# Fitting a Minibinder to a YwqK Family Antitoxin

The target is a YwqK family antitoxin, or possibly one domain of it, from a toxin-antitoxin system of a Gemmatimonadota bacterium. The binding site spreads across strands and loops, mixing aromatic side chains with charged and polar ones.

Target sequence: MTRSLLLVCGLFLGGHAALSAQAPLNFNELIERRGVYLLRGTLEPYTGPVVAMWDAVLVRERGTLLNGRWDGVHETYYFEGQLEVRESWRSGVLHGPFESFFREGAPSDKGTYRDGLLEGPYESHWSRAMTMSPHANHMPDMGPMGELAERGNYAAGQPCGEWYRWVPQDGGGLRAEDPITYAPCP

The starting binder, a helical protein of 93 residues: IELKRVIFAILKLLDKYGGNDEELVKAKEYVYKRIMAYLSQADIPEEYEDLVDELEDTLENFVESEDVEEIKKYYDKALDIAKKIYKELEENS

Structure prediction before any mutation:
């Protein structure tokens, strides 16, 4: 079997434990059944790196499967190649930090999952375009940088404690809402 | 799920994918499906049923359009409707 990935260096020839000699499998060689990714030819759960491409060169999505389930870091990319989402999986369940970005590279969302549920500090941001004047919405200008949209805490997937939101207003900019009080965080 | 919280999530989703016409076209089915999933979980008060229906109709046109200009037009309209719903929910809280 030939490797399907362009090799740039001898990283696969390492000394201690060989890095997986396995090039990433193209995602189109898998089928999904009830949340488990199976090799198309054998119907066996796949273990190893996987990639989906926008085209011959640009990565759309990559991650690692363990027995057909996401495990470890999973990343998606915009068509132009910038990172869109980085998230953490454990045994097919979101677990660990995640962060997402707007196309221009500014942070969008950031938080943590525990066993598939949001847990702990969370924040999100509006894009620069969302905070700009509606009459300037056809092109970017030197208006305000993207700003916080929401900040607070989760416990077991539910908002808890004090939450803060900022909402776009007509004519540009943001207005702060009164804080929202949920049940105290445990 | 409370409608105000659902609309906020919709606004965040629309914001994320609205900054580039080519990406919006490629993501339109994903965006549509996610918004409809959010709305399916919403508790929609009677006074907002017409606006939510208009939002859904606009999103149907958005996902069915193939012309970039029409896709962007319906995207902008959906964003405006969602902002209107959110503003009214604030005023009533």
């Amino acid at each position: 079997m030939t490797r399907s990935l362009l090799l740039v260096c001898g990283l696969f020839l390492g000394g201690h434990a060989a890095l997986s000699a396995q090039a990433p499998l193209n995602f189109n060689e898998l089928i999904e059944r009830r949340g488990v990714y199976l090799l198309r030819g054998t119907l066996e759960p796949y273990t190893g790196p996987v990639v989906a491409m926008w085209d011959a060169v640009l990565v759309r999505e990559r991650g690692t499967l363990l027995n057909g389930r996401w495990d470890g870091v999973h990343e998606t990319y915009y068509f132009e190649g910038q990172l869109e989402v980085r998230e953490s999986w454990r045994s097919g369940v979101l677990h660990g930090p995640f962060e997402s970005f707007f196309r221009e590279g500014a942070p969008s969302d950031k938080g943590t999952y525990r066993d598939g549920l949001l847990e702990g500090p969370y924040e999100s941001h509006w894009s620069r375009a969302m905070t700009m004047s509606p009459h300037a919405n056809h092109m970017p200008d030197m208006g305000p940088m993207g700003e916080l949209a929401e900040r607070g805490n989760y416990a077991a997937g539910q908002p808890c404690g004090e939450w803060y939101r900022w909402v776009p207003q007509d004519g540009g900019g943001l207005r702060a809402e009164d804080p929202i009080t949920y049940a105290p965080c445990p | 799920i409370e409608l105000k919280r659902v609309i906020f999530a919709i606004l965040k989703l629309l914001d994320k994918y609205g900054g580039n016409d080519e990406e919006l076209v490629k993501a339109k089915e994903y965006v549509y499906k996610r918004i409809m999933a959010y709305l399916s979980q919403a508790d929609i008060p009677e006074e907002y049923e017409d606006l939510v229906d208009e939002l859904e109709d606009t999103l149907e046109n958005f996902v069915e359009s193939e012309d970039v200009e029409e896709i962007k037009k319906y995207y902008d309209k959906a964003l405006d409707i969602a902002k209107k719903i959110y503003k009214e929910l604030e005023e009533n809280s």

All structures and binding effects here are computed, not measured.

At the outset, the binder's first helix lies against target F102, W126 and A149, its second reaches target W54, Y78 and F79, and its fourth meets target V167 and E177. Each trial makes substitutions in the parent sequence, meaning the best design so far, and is compared with it.

## Trial 1: A27N

What happens when alanine 27, in the binder's second helix, becomes asparagine? Predicted binding is essentially unchanged. Neither side chain keeps a lasting contact with the target, so the new amide presumably has nothing to act on. The parent sequence stays.

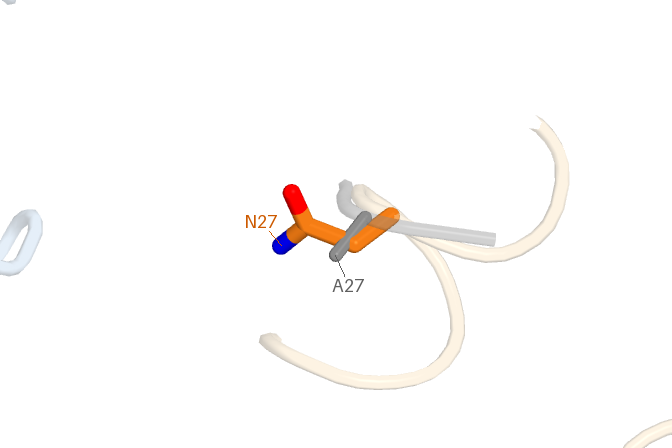
The A27N site, with no target residue near enough to draw; close-ups show the old side chain in gray, the new in orange and target residues in blue. The close-ups each come from a single predicted structure, whose polar contacts are dashed; a bond that most other predictions lack is treated as absent in the text.

## Trial 2: K12Y

Can tyrosine stand in for lysine 12 in the first helix? The substitution is predicted to be very harmful. Binder K12 forms a salt bridge with target D109, hydrogen-bonds to the backbone of target H125, and rests against target W126 and A149. With tyrosine, the binder cannot be placed reliably. Lost charge and added bulk are both plausible causes, and lysine is kept.

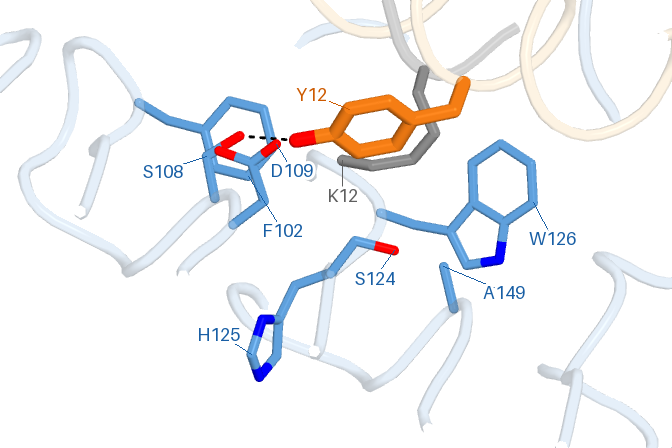
K12Y among target residues including D109, H125, W126 and A149.

## Trial 3: F8E, K26R and Y86F

Suppose three helices change together, with F8E in the first, K26R in the second and Y86F in the fourth: what follows? The set is predicted to be harmless, though it brings no gain and is not adopted.

Binder F8 lies against target W126, A149, E150 and R165. Glutamate instead hydrogen-bonds to target S124 and touches M130, close to the target's acidic D109 and E150. Binder R26 keeps lysine's contacts with target W54 and F79, while position 86 trades target V167 and E177 for W126 and M130. The binder sits differently, so the tie says little about these substitutions in the original arrangement.

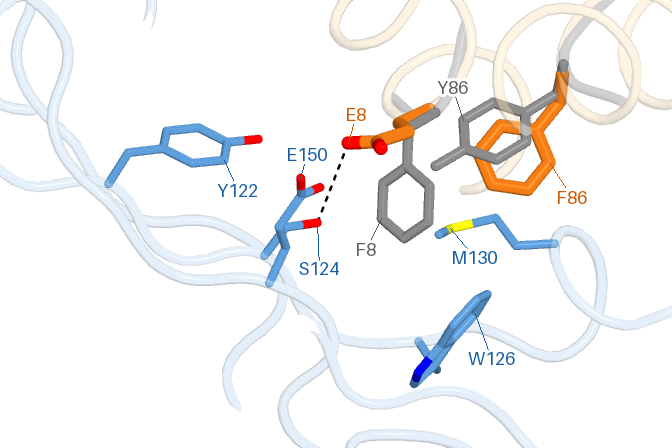
F8E and Y86F near target S124, W126, M130 and E150, with the old binder laid onto the new pose.

## Trial 4: F8L and K26R

What if K26R is paired with leucine at position 8? This variant is inferior by the score and is dropped. Leucine still reaches target W126 and E150 but loses A149 and R165, and binder K4 comes near the like-charged target R165. Position 26 keeps its partners. The smaller side chain at position 8 may cover the surface less well, although neither substitution is tested alone.

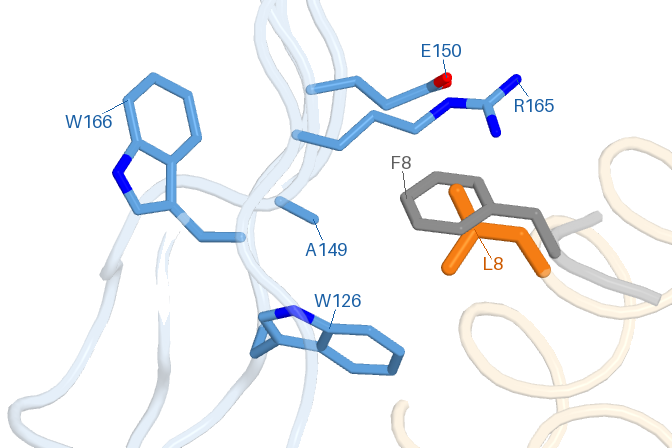
F8L beside target W126, A149, E150 and R165.

## Trial 5: L11M and D15S

How does the first helix take methionine at 11 and serine at 15? Predicted binding is reduced. Methionine keeps leucine's contact with target W126 and adds P168. Aspartate hydrogen-bonds to both the side chain and backbone of target S127, whereas serine bonds to it only through its own backbone and no longer touches target F102. Binder E23 also loses target Y78. The thinner polar network may outweigh the added packing, and the pair is set aside.

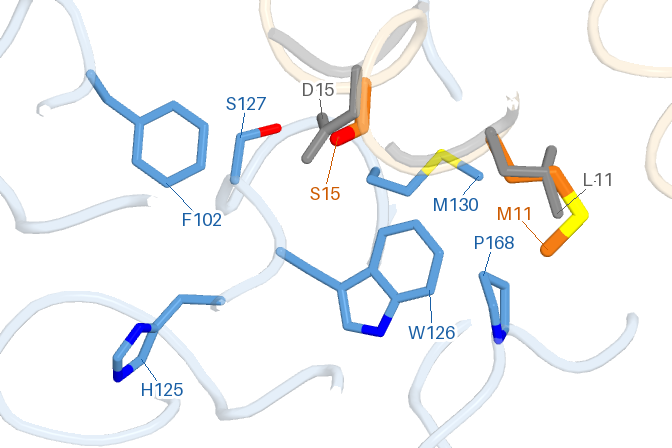
L11M and D15S with target F102, W126, S127, M130 and P168.

## Trial 6: K12I

Would isoleucine serve at position 12? It is expected to hurt. It preserves lysine's packing against target W126 and A149, but a hydrocarbon can supply neither the salt bridge to target D109 nor the hydrogen bond to the H125 backbone. Together with the tyrosine result, this suggests that lysine's charged tip matters. K12 stays.

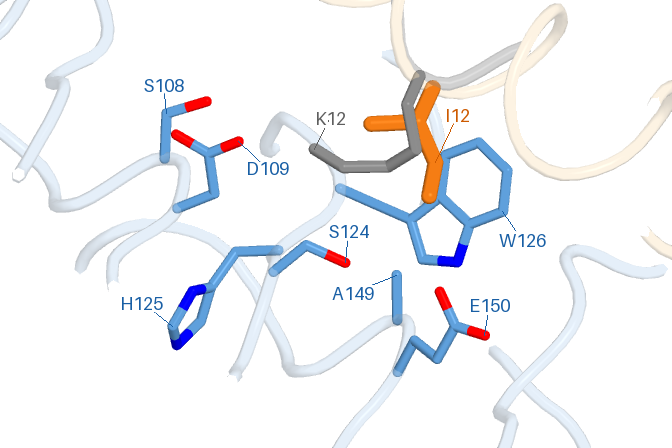
K12I with target D109, H125, W126 and A149.

## Trial 7: F8W, D15N and N20S

What comes of combining F8W and D15N in the first helix with N20S in the following loop? Predicted binding is sharply reduced, and the set is discarded. In the parent sequence, F8 covers the patch around target W126, D15 bonds to target S127, and N20 touches target R103. The variant has no trustworthy placement, so its contacts cannot tell us which substitution is responsible.

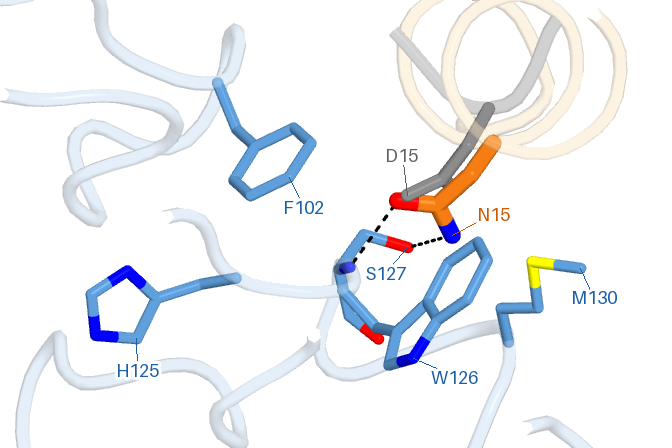
D15N near target F102, W126, S127 and M130.

## Trial 8: I1M and K83E

Does it matter if the binder begins with methionine and lysine 83, in the fourth helix, becomes glutamate? The pair is expected to help, and it enters the parent sequence. Where isoleucine has no stable partner, methionine grazes target Y122 and Y154. Position 83 goes from brushing target M130 to resting on M139.

The whole binder also shifts. Its R5 gains target E150 and moves away from the like-charged target R165, and its K12 gains target F102. Against that, binder K4 loses its salt bridge to target E177 and approaches R165, and binder F8 loses target E150. The benefit may come from this repositioning more than from either new side chain.

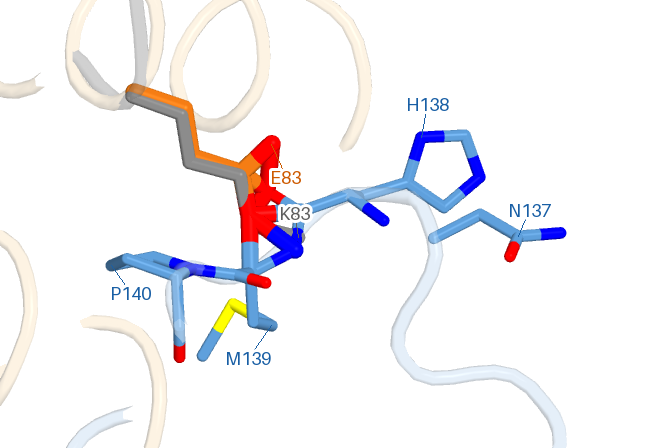
K83E near target N137, H138, M139 and P140, with the old binder laid onto the new pose.

## Trial 9: K12R, K16D and Y86N

How do K12R and K16D in the first helix fare alongside Y86N in the fourth? They are far inferior by the score and are not retained. In the parent sequence, K12 now bonds to target D109, S124 and the backbones of S108 and H125. Binder K16 lies on target Y78 and F102, and binder Y86 hydrogen-bonds to target R165. No dependable structure emerges for the variant complex. Arginine may fit lysine's niche poorly despite its charge, but the other substitutions could equally be at fault.

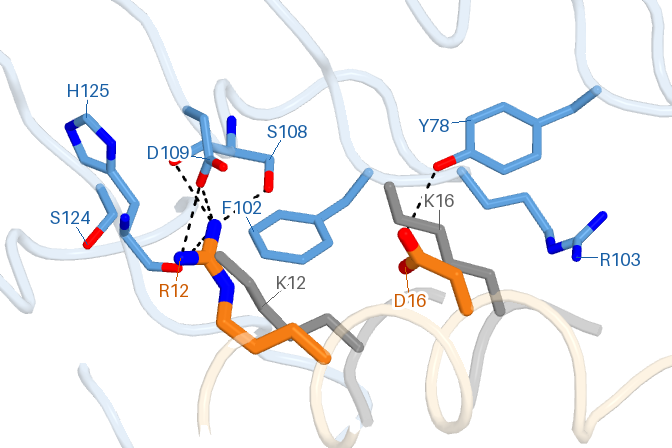
K12R and K16D with target Y78, F102, R103, D109 and S124.

## Trial 10: K4R

And lysine to arginine at position 4, in the first helix? Predicted binding is improved, so R4 is carried forward. Lysine offers only a positive charge near target R165. Arginine shares that drawback, but also packs against R165 and forms a salt bridge with target E150. Its longer reach and flat guanidinium group probably suit this patch of mixed charge.

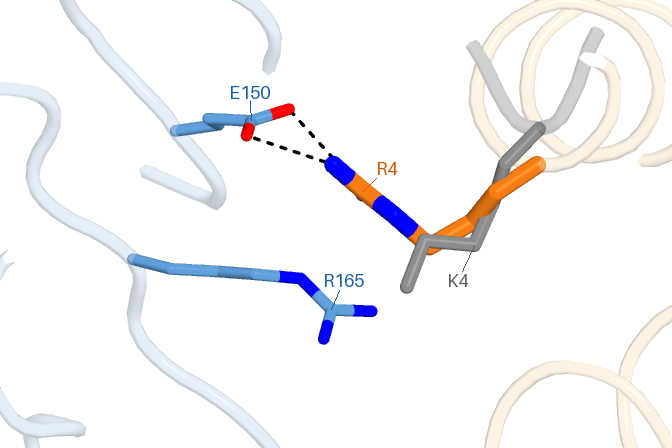
K4R beside target E150 and R165.

## Trial 11: K16E and N20Y

What should we expect from reversing the charge at 16, in the first helix, and placing tyrosine at loop position 20? The combination is predicted to be helpful, and both substitutions are kept.

Glutamate preserves lysine's packing on target Y78 and F102 and the bond from its own backbone to target R103. It adds a hydrogen bond to the backbone of R103, though it sits near the acidic target E104. Tyrosine lies against target R103, where asparagine no longer has a steady contact. A closer fit around R103 is a reasonable explanation, but the credit cannot be divided.

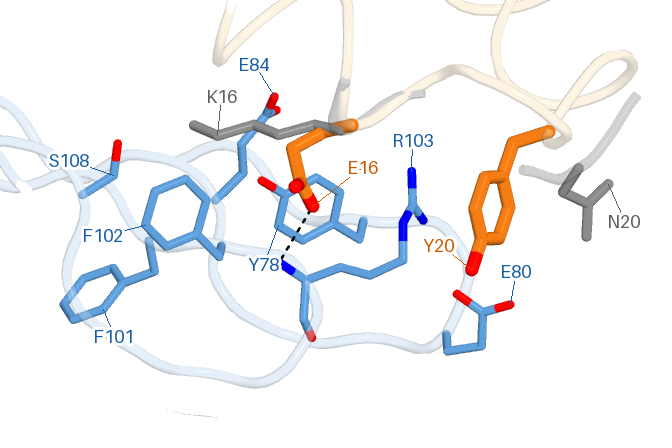
K16E and N20Y among target residues including Y78, F102 and R103.

## Trial 12: F8Y and L11W

Do the larger side chains of F8Y and L11W make a difference on the first helix? Predicted binding is about unchanged. Tyrosine keeps target W126 and M130 and gains a hydrogen bond to the S127 backbone, but gives up target H125 and A149. Tryptophan touches target M130, just as leucine does, and binder E90 is no longer near the like-charged target E177. Gains and losses appear to cancel, and the parent sequence stands.

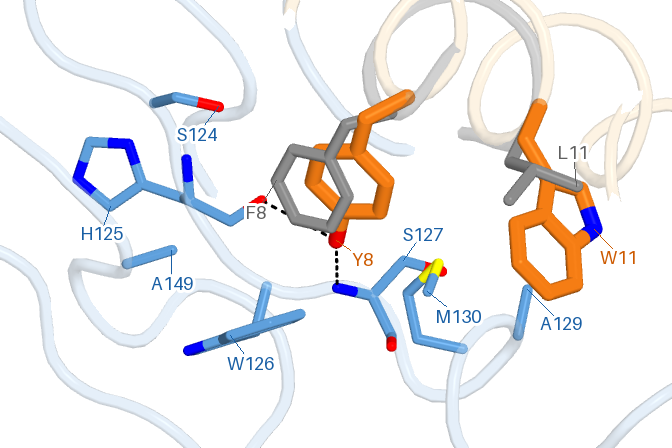
F8Y and L11W with target H125, W126, S127, M130 and A149.

## Trial 13: E23D

What does shortening glutamate 23 to aspartate do in the second helix? It is predicted to be harmless, but no better, and E23 remains. Glutamate touches target W54 and F79, bonds to the F79 backbone and pairs with target R103. Aspartate loses all this and sits near the acidic target E80, while binder K26 loses target W54. New contacts elsewhere may compensate: binder E16 takes up a salt bridge with target R103, and binder Y17 and Y30 meet target Y78 and R60, respectively.

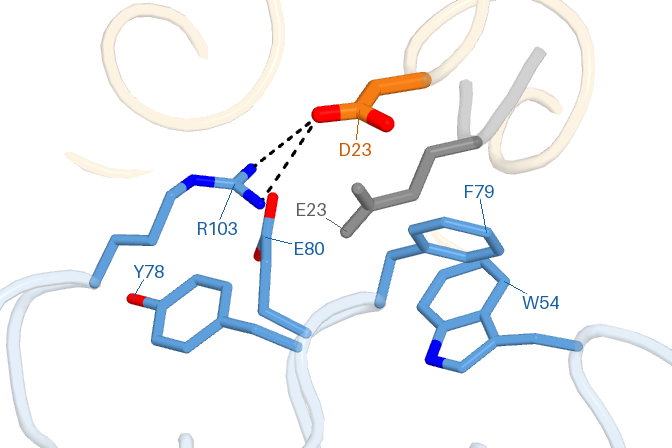
E23D with target W54, F79, E80 and R103.

## Trial 14: A27N, Y30H and E83K

What if A27N returns, with Y30H in the same helix and lysine restored at 83? This variant is superior by the score and becomes the parent sequence. Asparagine touches target W54, as alanine now does. Tyrosine 30 hydrogen-bonds to target T76 and packs against T76 and E84, whereas histidine keeps the T76 packing and hydrogen-bonds to E84. Neither residue at 83 holds a contact.

Nearby, binder R34 gains a salt bridge with target E84, and binder E22 and E23 gain target F79 and Y78, respectively. The smaller ring may let the second helix settle closer, although no trial isolates it.

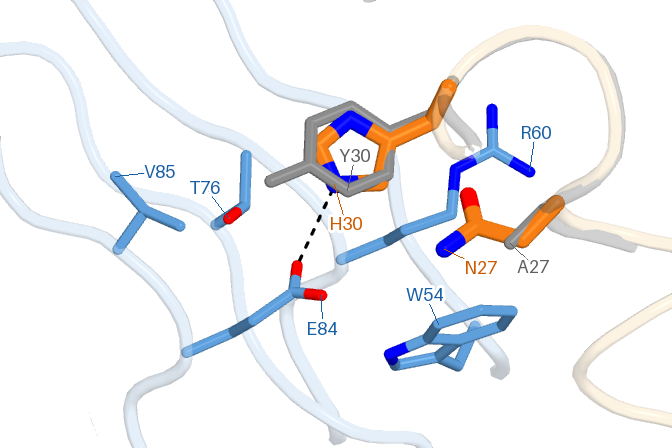
Y30H and A27N with target W54, R60, T76, E84 and V85.

## Trial 15: E2R, R4K and K12I

How does the binder respond to E2R in its opening loop, with R4K and K12I in the first helix? The set is expected to hurt badly and is rejected. It replaces the glutamate that bonds to target Y182, the arginine that pairs with target E150 and the lysine that pairs with target D109. The variant's position is too uncertain to read contacts from. Earlier single substitutions disfavor both K4 and I12, while the effect of E2R alone is unknown.

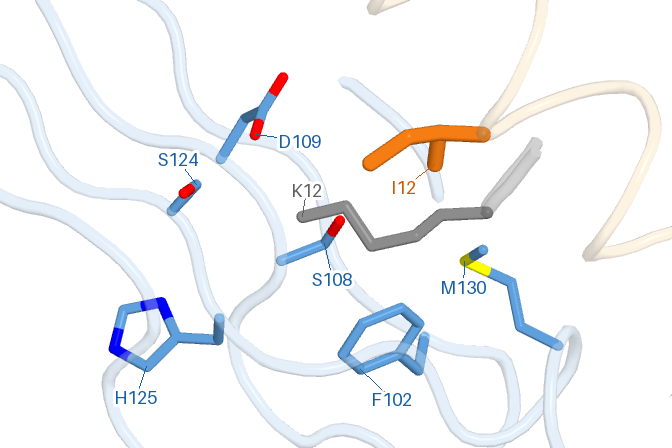
K12I with target F102, S108, D109, S124 and H125.

## The resulting design

The best design overall: MELRRVIFAILKLLDEYGGYDEELVKNKEHVYKRIMAYLSQADIPEEYEDLVDELEDTLENFVESEDVEEIKKYYDKALDIAKKIYKELEENS

It carries I1M, K4R, K16E, N20Y, A27N and Y30H. Predicted binding is greatly improved over the start, and the interface is modelled with confidence.

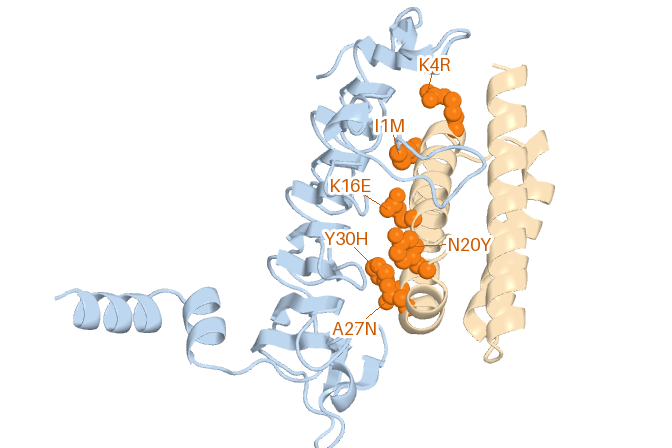
The final complex, with the target in pale blue, the binder in pale orange and side chains that differ from the start as orange spheres.

## What this target wants from a binder

On the binder's first helix, the predictions favor lysine at 12, whose tip meets target D109, S108, S124 and the H125 backbone. They also favor arginine at 4, which joins binder R5 in pairing with target E150. These preferences rest on single substitutions. An aromatic ring at 8 appears to suit target W126, with phenylalanine sufficient.

The other preferences come from grouped substitutions and are less certain. The predictions favor binder E16 and Y20 around target R103, and binder H30 with R34 facing target E84. Binder M1 and N27 add packing on target Y122 and W54, respectively. Position 23 accepts either acidic residue, and position 83 ends up outside the interface.

Above all, the predictions argue against isoleucine or tyrosine at binder position 12. They also disfavor the combinations that replace D15 or put leucine or tryptophan at 8, as well as K12R with K16D and Y86N. A substitution that looks conservative still needs checking against the target groups its side chain has to reach.